# Designing a Minibinder against an Actinomycetes Nitroreductase

## Target and site

The target is a nitroreductase from Actinomycetes, or possibly one domain of it. Nitroreductases typically use a flavin cofactor to reduce nitro groups.

Target sequence: MTEFNHRVITEFRANNGRAGAWGTHLVLIHHRGVRSNTARINPAMSLREGDAWLVVGSAMGAPRDPAWVVNLRAHPDIDIEAVVGGHLATIPVRATELTGDQRDTAFGRFVKIALAFASYQAKAGRTLPVIRFDPATS

The binder is a minibinder of 92 residues.

Starting binder sequence: MKPRVQPVEGGALTVLSNGWLVVAKKIEDGYIVGVQPYFYNPNGDDDYPEAPIPSRTVPKEKVDALLEALKEILSEDELDAVKEMFELLKAQ

Predicted complex (target, then binder):
């Protein structure tokens, strides 16, 4: 885990899902390796869409999708840590990848919050995936 | 050596000598400025930062004060690159 990601996770958990300049625009993604099923956690900037959350698999503009996106395609029923009703909670969700106009509209929202996403898209040479997390019905 | 300033869609960016990415875009009464403190993952283990810092609005009348404050932190070459970024955006 990178130093940056470790610090984001620590601040997020210590501050009831709020972390400095990010405010509540964060989730922690609990994902599992495709074959190994090894549990891993990655923080990501998030936006709300109704009862769902959106995230971007930017890999900072690297030419390949990040491992956590690949893992979510294989294992889409996962937990996230997110703020619900003003409180940090662990929430079971199902991940789906947005496509077409839905993806483009959602990505535009991320660019408005963090201009870095435009730079990542310009560098990547691929369409950066946008993932939606819908709460699982119990 | 002065960091290269690169135009991007609707904006400009530069990578400072300390590895920070600075990106900016012109808006009606100023600029949106974004900073990413880490651009490189040397591990190759695919554990990228996926939570960039949210961008900040800088009013056009505050740009000179921002540049003056940055003299305390940036080298002369880095400051020149940031100035060039704002000159490119201003001309749009």
């Amino acid at each position: 885990m990178t130093e940056f990601n470790h610090r984001v996770i620590t601040e997020f958990r210590a501050n009831n899902g709020r972390a400095g300049a990010w405010g509540t625009h964060l989730v922690l993604i609990h994902h599992r390796g495709v074959r190994s099923n090894t549990a891993r956690i990655n923080p990501a900037m998030s936006l709300r869409e109704g009862d769902a959350w959106l995230v971007v698999g930017s890999a900072m503009g690297a030419p390949r999708d990040p491992a956590w996106v690949v893992n979510l395609r294989a294992h889409p029923d996962i937990d996230i840590e997110a703020v619900v009703g003003g409180h940090l909670a662990t929430i079971p969700v199902r991940a789906t990848e947005l496509t077409g106009d839905q993806r483009d509209t959602a990505f535009g929202r991320f660019v408005k919050i963090a201009l870095a996403f435009a730079s990542y898209q310009a560098k990547a040479g691929r369409t950066l995936p946008v993932i939606r997390f819908d709460p699982a019905t119990s | 050596m002065k960091p290269r300033v690169q135009p991007v869609e609707g904006g400009a960016l530069t990578v400072l000598s300390n590895g920070w990415l600075v990106v900016a875009k012109k808006i009606e009464d100023g600029y949106i400025v974004g900073v990413q403190p880490y651009f490189y993952n040397p591990n190759g283990d695919d554990d990228y930062p996926e939570a960039p810092i949210p961008s900040r609005t800088v009013p056009k009348e505050k740009v000179d004060a921002l540049l003056e404050a940055l003299k305390e932190i940036l080298s002369e070459d880095e400051l020149d690159a940031v100035k060039e970024m704002f000159e490119l955006l201003k001309a749009q």

All structures and outcomes here are computed: the effect of each change is inferred from how favorably a structure prediction model rates the interface, and nothing has been measured.

The site combines helix, strand and loop surfaces of the target. It is largely hydrophobic, with F4, W22, M45, M60, L115, F117 and Y120 exposed to the binder, but N5, N42 and S58 offer polar partners. In the starting model, one long binder loop, residues 46 to 55, supplies most of the contacts. Its acids D46, D47 and E50 make hydrogen bonds, while A51, P52 and P54 line the target's W22. Each step below changes the working design, meaning the best-ranked version so far.

## 1. D47K, E50K, A51M

All three mutations fall in the long loop. The side chain of D47 hydrogen-bonds to the target's N5, N42 and T2 backbone. E50 bonds to target S58 and W68 and packs against A44 and G57. A51 rests on target W22 and A44. The combination is expected to hurt binding badly, so the working design stays as it was. The model is not sure enough of the new interface for contacts to be read. A likely factor is that two lysines reverse the charge where acids were hydrogen-bonding.

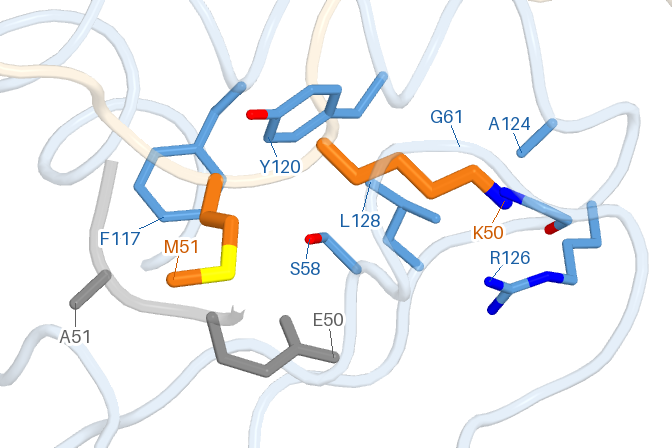
E50K and A51M laid onto the earlier pose, with the old side chains gray, the new ones orange and target residues including S58, F117 and Y120 blue. The close-ups each come from a single predicted structure, whose polar contacts are dashed; the discussion ignores those that don't recur across predictions.

## 2. A24V, A51R, P52L

A24, on strand 3, only grazes the target's L115. In the loop, A51 contacts target W22 and A44, and P52 packs against A114, A116, F117 and Y120. Both loop residues also hydrogen-bond to W22 through their backbones. With these mutations the modelled interaction gets much weaker, and none is kept. No reliable contacts emerge, but arginine's charge probably suits the hydrophobic surface around A51 poorly.

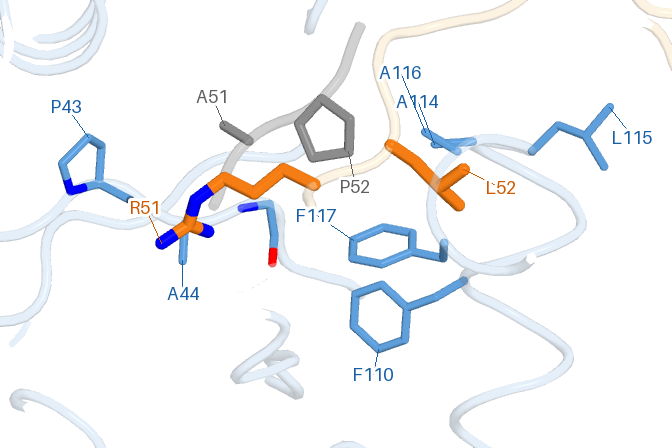
P52L and A51R laid onto the earlier pose, near target A44, M45, A116 and F117.

## 3. F39L, Y48L, A51Y

F39 packs on the target's M60. Y48 covers target A59, M60 and A62, and its backbone bonds to N5. A51 again sits by W22 and A44. The triple mutant underperforms in silico, and the working design is unchanged. The new interface is too uncertain to interpret, so the contacts do not show which substitution is responsible.

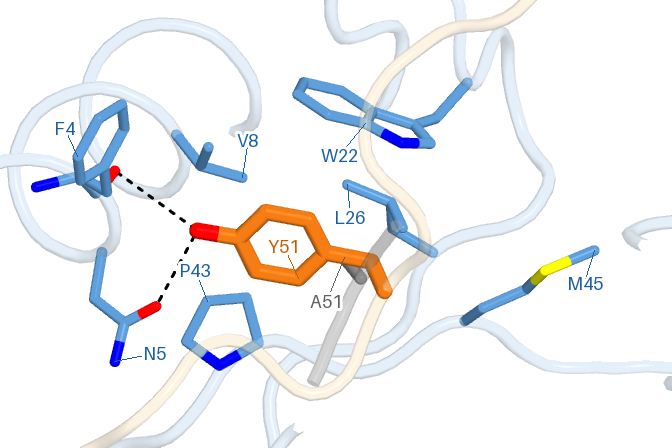
A51Y near target N5, V8, W22, L26 and P43.

## 4. Y48P, E50D, A51F

Here Y48, with its backbone bond to the target's N5, becomes proline. E50, which bonds to target S58 and W68, becomes a shorter acid, and A51, beside W22 and A44, gains an aromatic ring. Predicted binding drops sharply, and the mutations are dropped. Without a trustworthy model of the new contacts, the cause stays open; proline's restricted backbone at position 48 is one candidate.

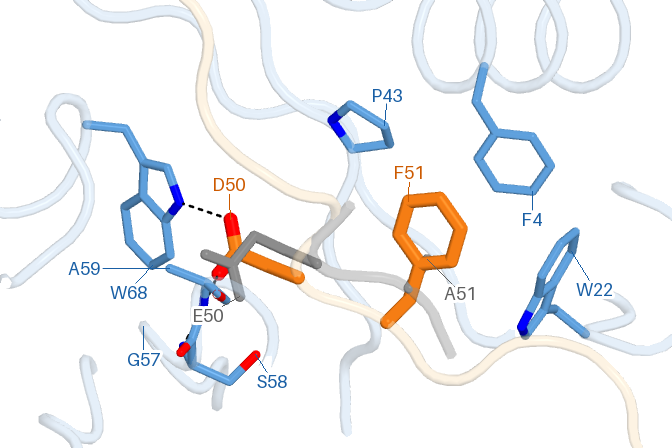
E50D and A51F near target F4, W22, S58 and W68.

## 5. P49F

This single mutation tests a loop proline that packs on the target's F4 and M60. It is predicted to make essentially no difference, and the working design keeps P49. F49 still reaches target F4 but exchanges M60 for V8 and W22. Swapping one set of hydrophobic contacts for another plausibly explains the even result.

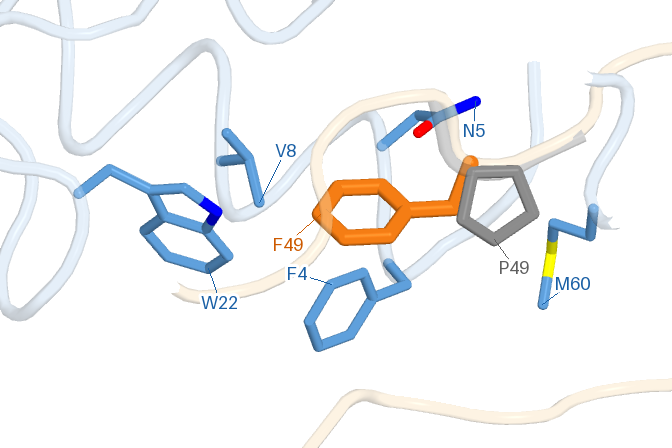
P49F near target F4, V8, W22 and M60.

## 6. A24W, D47I, P54F

A24 makes only slight contact with the target's L115. D47 is the acid that bonds to target T2, N5 and N42, and P54 packs against A21, W22, M45 and I113. The set is predicted to diminish binding severely, and the working design stands. The resulting contacts cannot be read with confidence. Isoleucine's side chain cannot form the hydrogen bonds D47 made, which may be part of the loss.

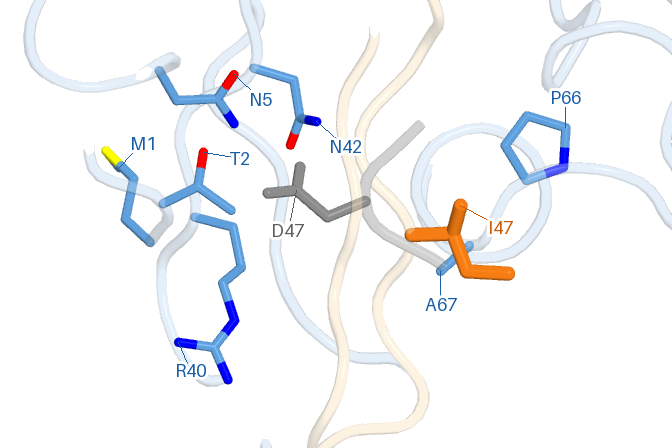
D47I near target T2, N5, R40 and N42.

## 7. V23F, P49F

V23, on strand 3, packs on the target's L115, and P49 on F4 and M60. Together the mutations are expected to hurt, and neither is adopted. P49F alone was neutral, so suspicion falls on V23F or on the pairing. Phenylalanine may be too large beside L115, though the model is too unsure of the interface to show this.

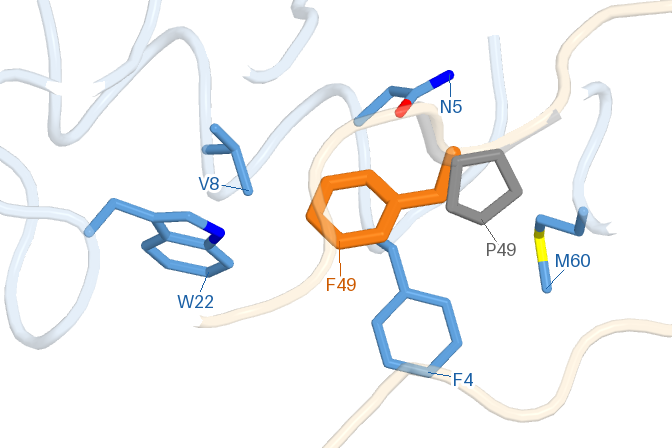
P49F near target F4, N5, V8, W22 and M60.

## 8. D46N, R56I

D46 packs on the target's P66 and A67, and its side chain bonds to the backbone of A67. R56, on strand 5, has only a passing contact with target A21. This pair underperforms by a wide margin in silico, leaving the working design in place. Both mutations remove a charge, but with no dependable new interface the contacts cannot say which one matters.

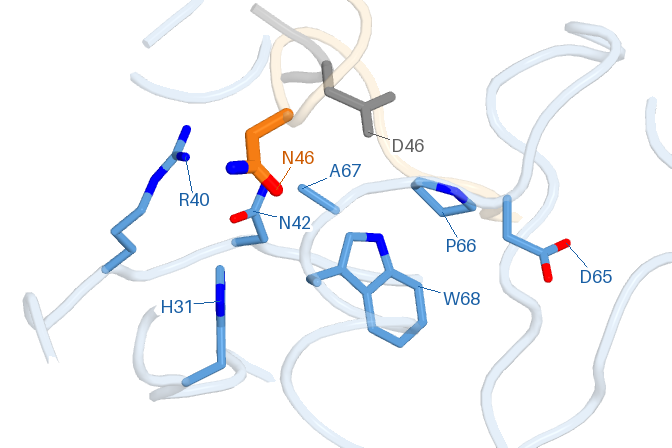
D46N laid onto the earlier pose, near target R40, D65, P66 and A67.

## 9. E50D, I53N

E50 bonds to target S58 and W68, and its backbone pairs with M45. I53 packs on target W22. The double mutant outperforms its parent in silico, and both mutations carry forward. D50 keeps its side-chain bonds to S58 and to the backbones of S58 and A59. It gives up the one to W68, while its backbone gains a link to P43. N53 makes only slight contact with A21, W22 and A114. Elsewhere, binder L21 now packs on Y120, and Y40 on A62 and P63. Aspartate retains the useful negative charge, but the gain cannot be assigned to either mutation.

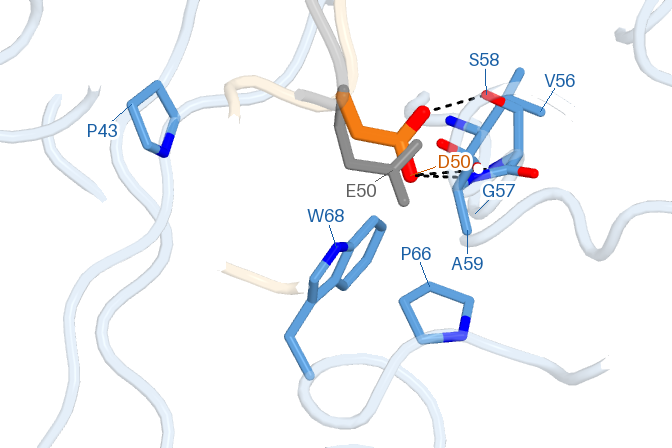
E50D near target P43, G57, S58, A59 and W68.

## 10. V8F

V8, on strand 1, has no steady contact with the target. Replacing it with phenylalanine is predicted to boost binding strongly, and F8 joins the working design. The new ring packs on target A118, S119 and A122. Binder I32 also gains L115, A51 gains A44 and P54 gains I113, while Y38 loses K123. As the only mutation here, V8F earns the credit; its larger hydrophobic surface likely fills space that valine left empty.

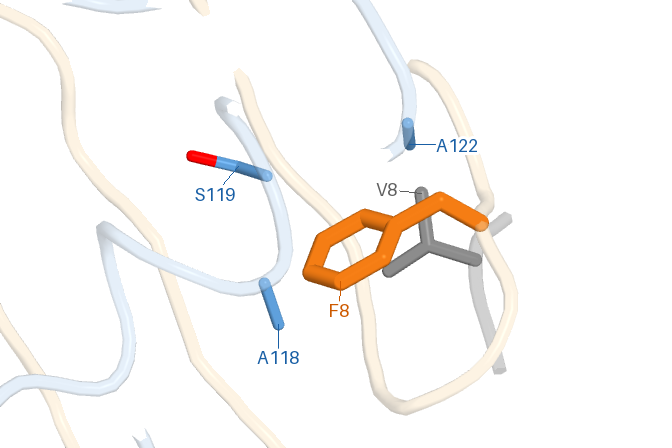
V8F near target A118, S119 and A122.

## 11. P49G, D50E, A51W

In the current model, P49 packs on the target's F4, V8, W22 and P43. D50 bonds to S58, and A51 contacts W22, A44 and M45. After the change, the modelled interaction gets weaker, so all three mutations are discarded. W51 packs on F4, V8, W22 and P43 and bonds to N5. E50 regains its bond to W68 but loses the backbone link to P43. G49 has only faint contacts, and binder Q36 and Y48 lose A116 and F4, respectively. Glycine has no side chain to pack with, a plausible part of the deficit.

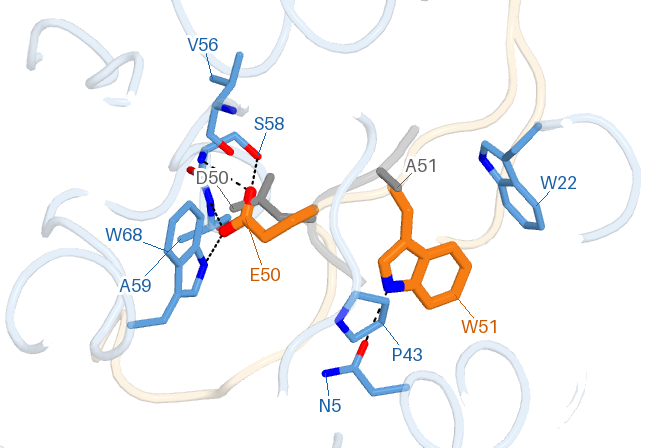
D50E and A51W near target N5, W22, P43, S58 and W68.

## 12. F8H, P49V

F8 packs on the target's A118, S119 and A122, and P49 on F4, V8, W22 and P43. The double mutant is expected to bind far less well, and the working design is retained. No firm contacts can be assigned. Histidine is more polar than phenylalanine, and probably a poorer match for the alanines under position 8.

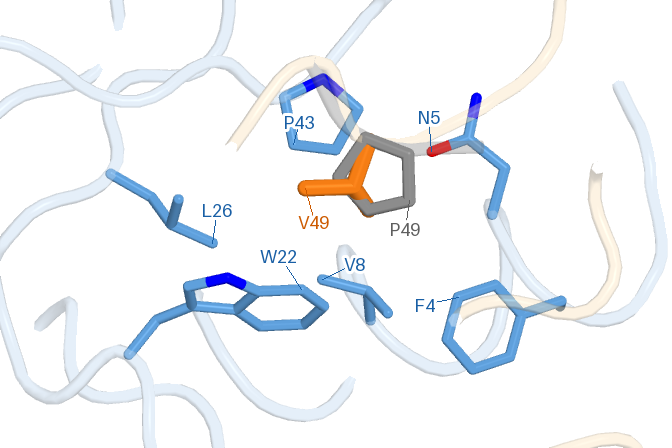
P49V near target F4, V8, W22, L26 and P43.

## 13. Y38L, P49S, A51D

Y38 packs on the target's M60. P49 covers F4, V8, W22 and P43, and A51 lies against W22, A44 and M45. In silico, this version falls far behind, and nothing is carried over. The model does not settle on a clear interface. An acid at position 51 would place charge among hydrophobic neighbors, a likely penalty.

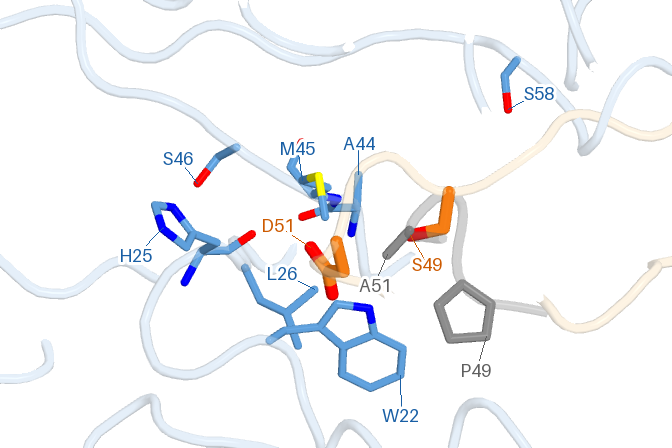
P49S and A51D laid onto the earlier pose, near target W22, L26, A44 and M45.

## 14. Y48L, P49L, N53S

Y48 packs on the target's F4 and M60, P49 on F4, V8, W22 and P43, while N53 only brushes A21, W22 and A114. Binding is predicted to diminish, and the working design does not change. L48 now reaches only A59, and L49 keeps F4 and W22. S53 retains N53's slight contacts. Binder P37 and F39 gain F4, but D46 and D50 lose backbone bonds to N5 and P43. The narrower contact at position 48 may contribute.

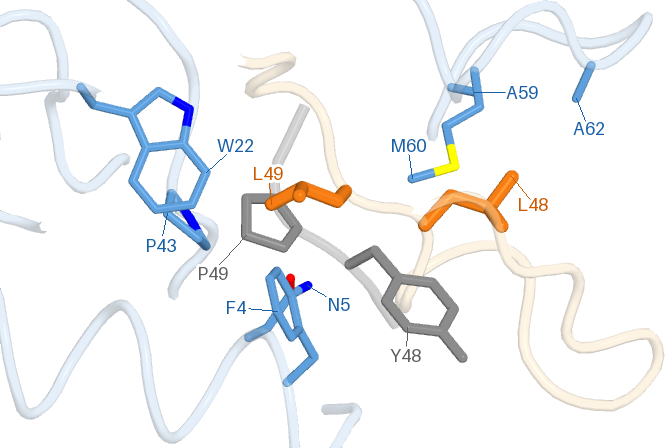
P49L and Y48L near target F4, W22, P43, A59 and M60.

## 15. T14E, Y48N, P49L

T14, on strand 2, has no steady target contact. Y48 packs on the target's F4 and M60, and P49 on F4, V8, W22 and P43. The modelled interaction gets stronger, and all three mutations enter the working design. E14 forms a salt bridge with K123 and a hydrogen bond to S119. N48 packs on A59 and M60 and bonds to the backbone of A59, while L49 holds F4 and W22. Binder F8 trades A122 for L115, and D50 loses its link to P43. The new opposite-charge pair is a reasonable explanation, though the mutations were not separated.

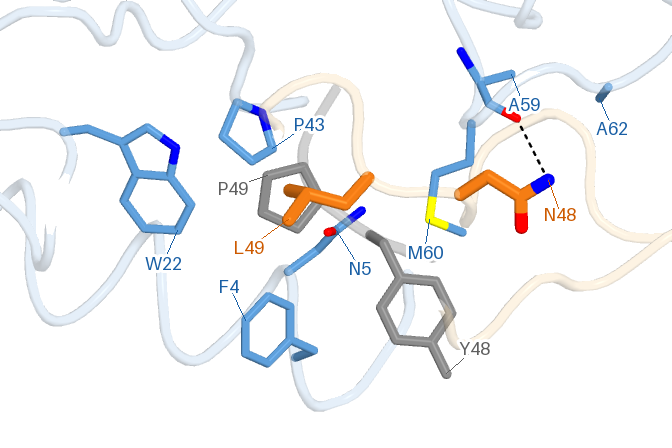
P49L and Y48N near target F4, W22, P43, A59 and M60.

## 16. Q36S, F39P, A51Y

Q36, on strand 4, packs on the target's A116. F39 has only a light touch on M60, and A51 contacts W22 and M45. This combination is predicted to improve binding, and all three mutations are kept. Y51 packs on V8, W22, L26, P43, A44 and M45, and its side chain bonds to N5. P39 packs on M60, and S36 sits lightly by A116 and Y120. L49 gains M60 but loses W22, and N48 loses its bond to A59. Tyrosine's mix of ring and hydroxyl probably suits this mixed surface, but its share of the gain is not isolated.

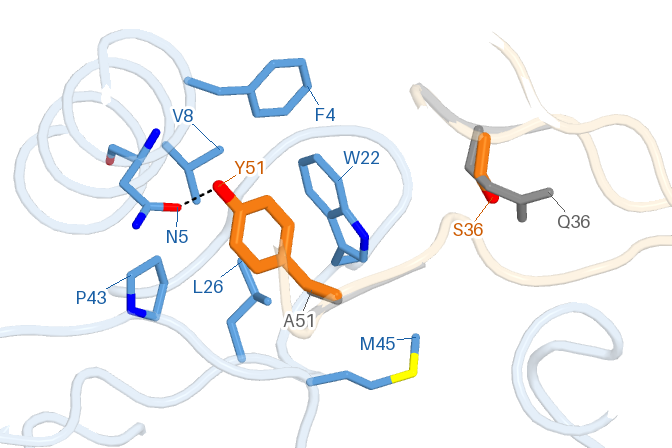
A51Y and Q36S near target N5, V8, W22, L26 and P43.

## 17. E14K, Y51F

E14 bonds to the target's S119 and K123. Y51 bonds to N5 and packs across V8, W22, L26, P43, A44 and M45. The pair is expected to hurt binding greatly, so E14 and Y51 remain. K14 has no steady contact, while F51 keeps the packing and adds F4 but loses the side-chain bonds to N5. A lysine facing K123 should be repelled, and phenylalanine lacks tyrosine's hydroxyl; either could matter.

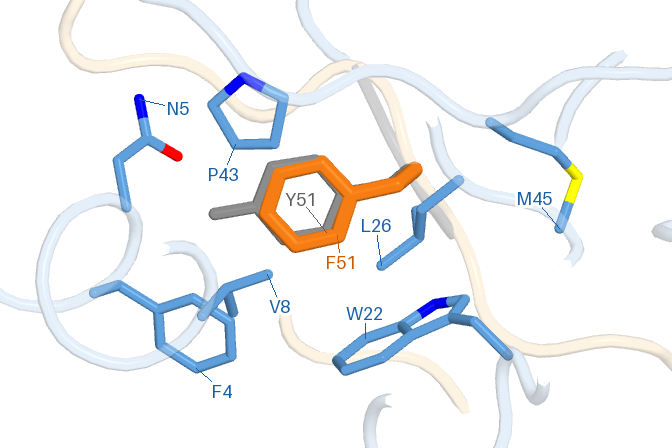
Y51F near target F4, N5, V8, W22 and P43.

## 18. Y38V, D47Y, P52Y

Y38 packs on the target's M60 and Y120 and bonds to the backbone of M60. D47 now packs on T2 alone, and P52 covers A114, A116, F117 and Y120. The triple mutant is predicted to bind much less well, and the working design holds. Its contacts remain unresolved. Valine cannot replace the side-chain hydrogen bond of Y38, which may account for some of the loss.

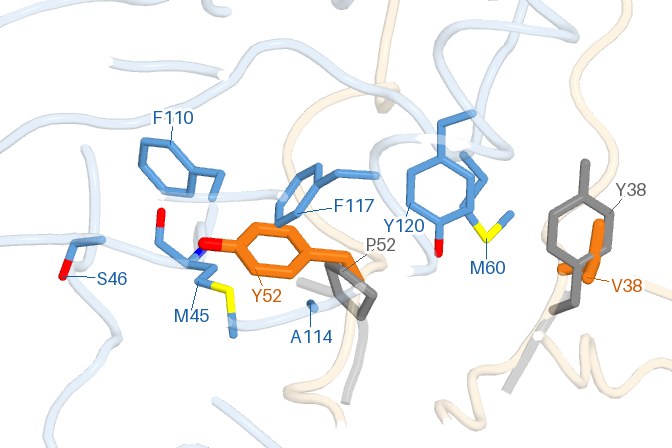
P52Y and Y38V laid onto the earlier pose, near target M60, A114, F117 and Y120.

## 19. F8D, D46G, D50Y

F8 packs on the target's L115, A118 and S119. D46 forms a salt bridge with R40, and D50 bonds to W68 and the backbones of S58 and A59. These mutations sharply weaken the modelled interaction, and none is retained. The whole pose shifts: D8 and G46 keep only marginal contacts, and Y50 packs on F4 and M60 instead. Binder V23, K25 and P37 lose A116, L115 and F4. Losing the hydrophobic ring at position 8 and two acids in the loop plausibly contributes.

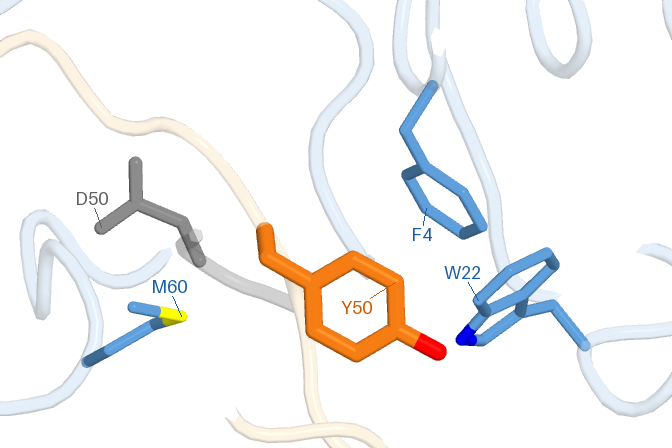
D50Y with the old binder laid onto the new pose, near target F4, W22 and M60.

## Final design

The best-ranked design is the one reached in step 16. It is predicted to bind far better than the starting design, and the model is confident in its interface.

Final binder sequence: MKPRVQPFEGGALEVLSNGWLVVAKKIEDGYIVGVSPYPYNPNGDDDNLDYPNPSRTVPKEKVDALLEALKEILSEDELDAVKEMFELLKAQ

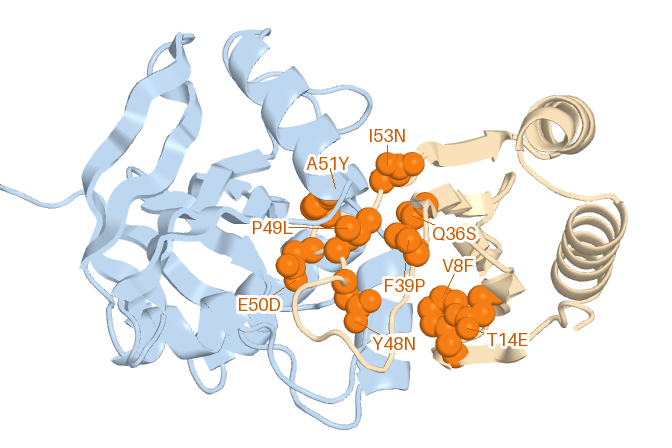
The whole final complex, with the target pale blue, the binder pale orange and the side chains that differ from the start shown as orange spheres.

## What this target wants from a binder

The predictions favor a large hydrophobic ring at binder position 8, against the target's L115, A118 and S119. This is the best-supported lesson, because V8F was tested alone; versions with histidine or aspartate there fell far behind, though always with other changes. Nearby, position 14 favors an acid that can pair with K123.

In the long loop, position 51 appears to want tyrosine, which combines broad packing around W22 with bonds to N5. The support is qualified: tyrosine also appeared in a losing combination, while methionine, arginine, phenylalanine, tryptophan and aspartate appeared only in losing ones. Position 50 favors an acid near S58 and W68. Aspartate is in the final design, yet it too lost once in other company. Acids also look worth keeping at 46 and 47, since every replacement tried there came with a loss.

Prolines at 52 and 54 suit the hydrophobic surface around W22 and F117, and no version that changed them gained. Position 49 is more tolerant: phenylalanine alone was neutral, and leucine appears in both a losing step and the final design. Asparagine at 48 and proline at 39 belong to winning sets, but their own effects are unknown.

The predictions advise against lysine in place of the binder's acids, charged side chains at positions 8 and 51, and a larger ring at position 23. Most of these warnings come from combined mutations, so single changes would be the clearest next test.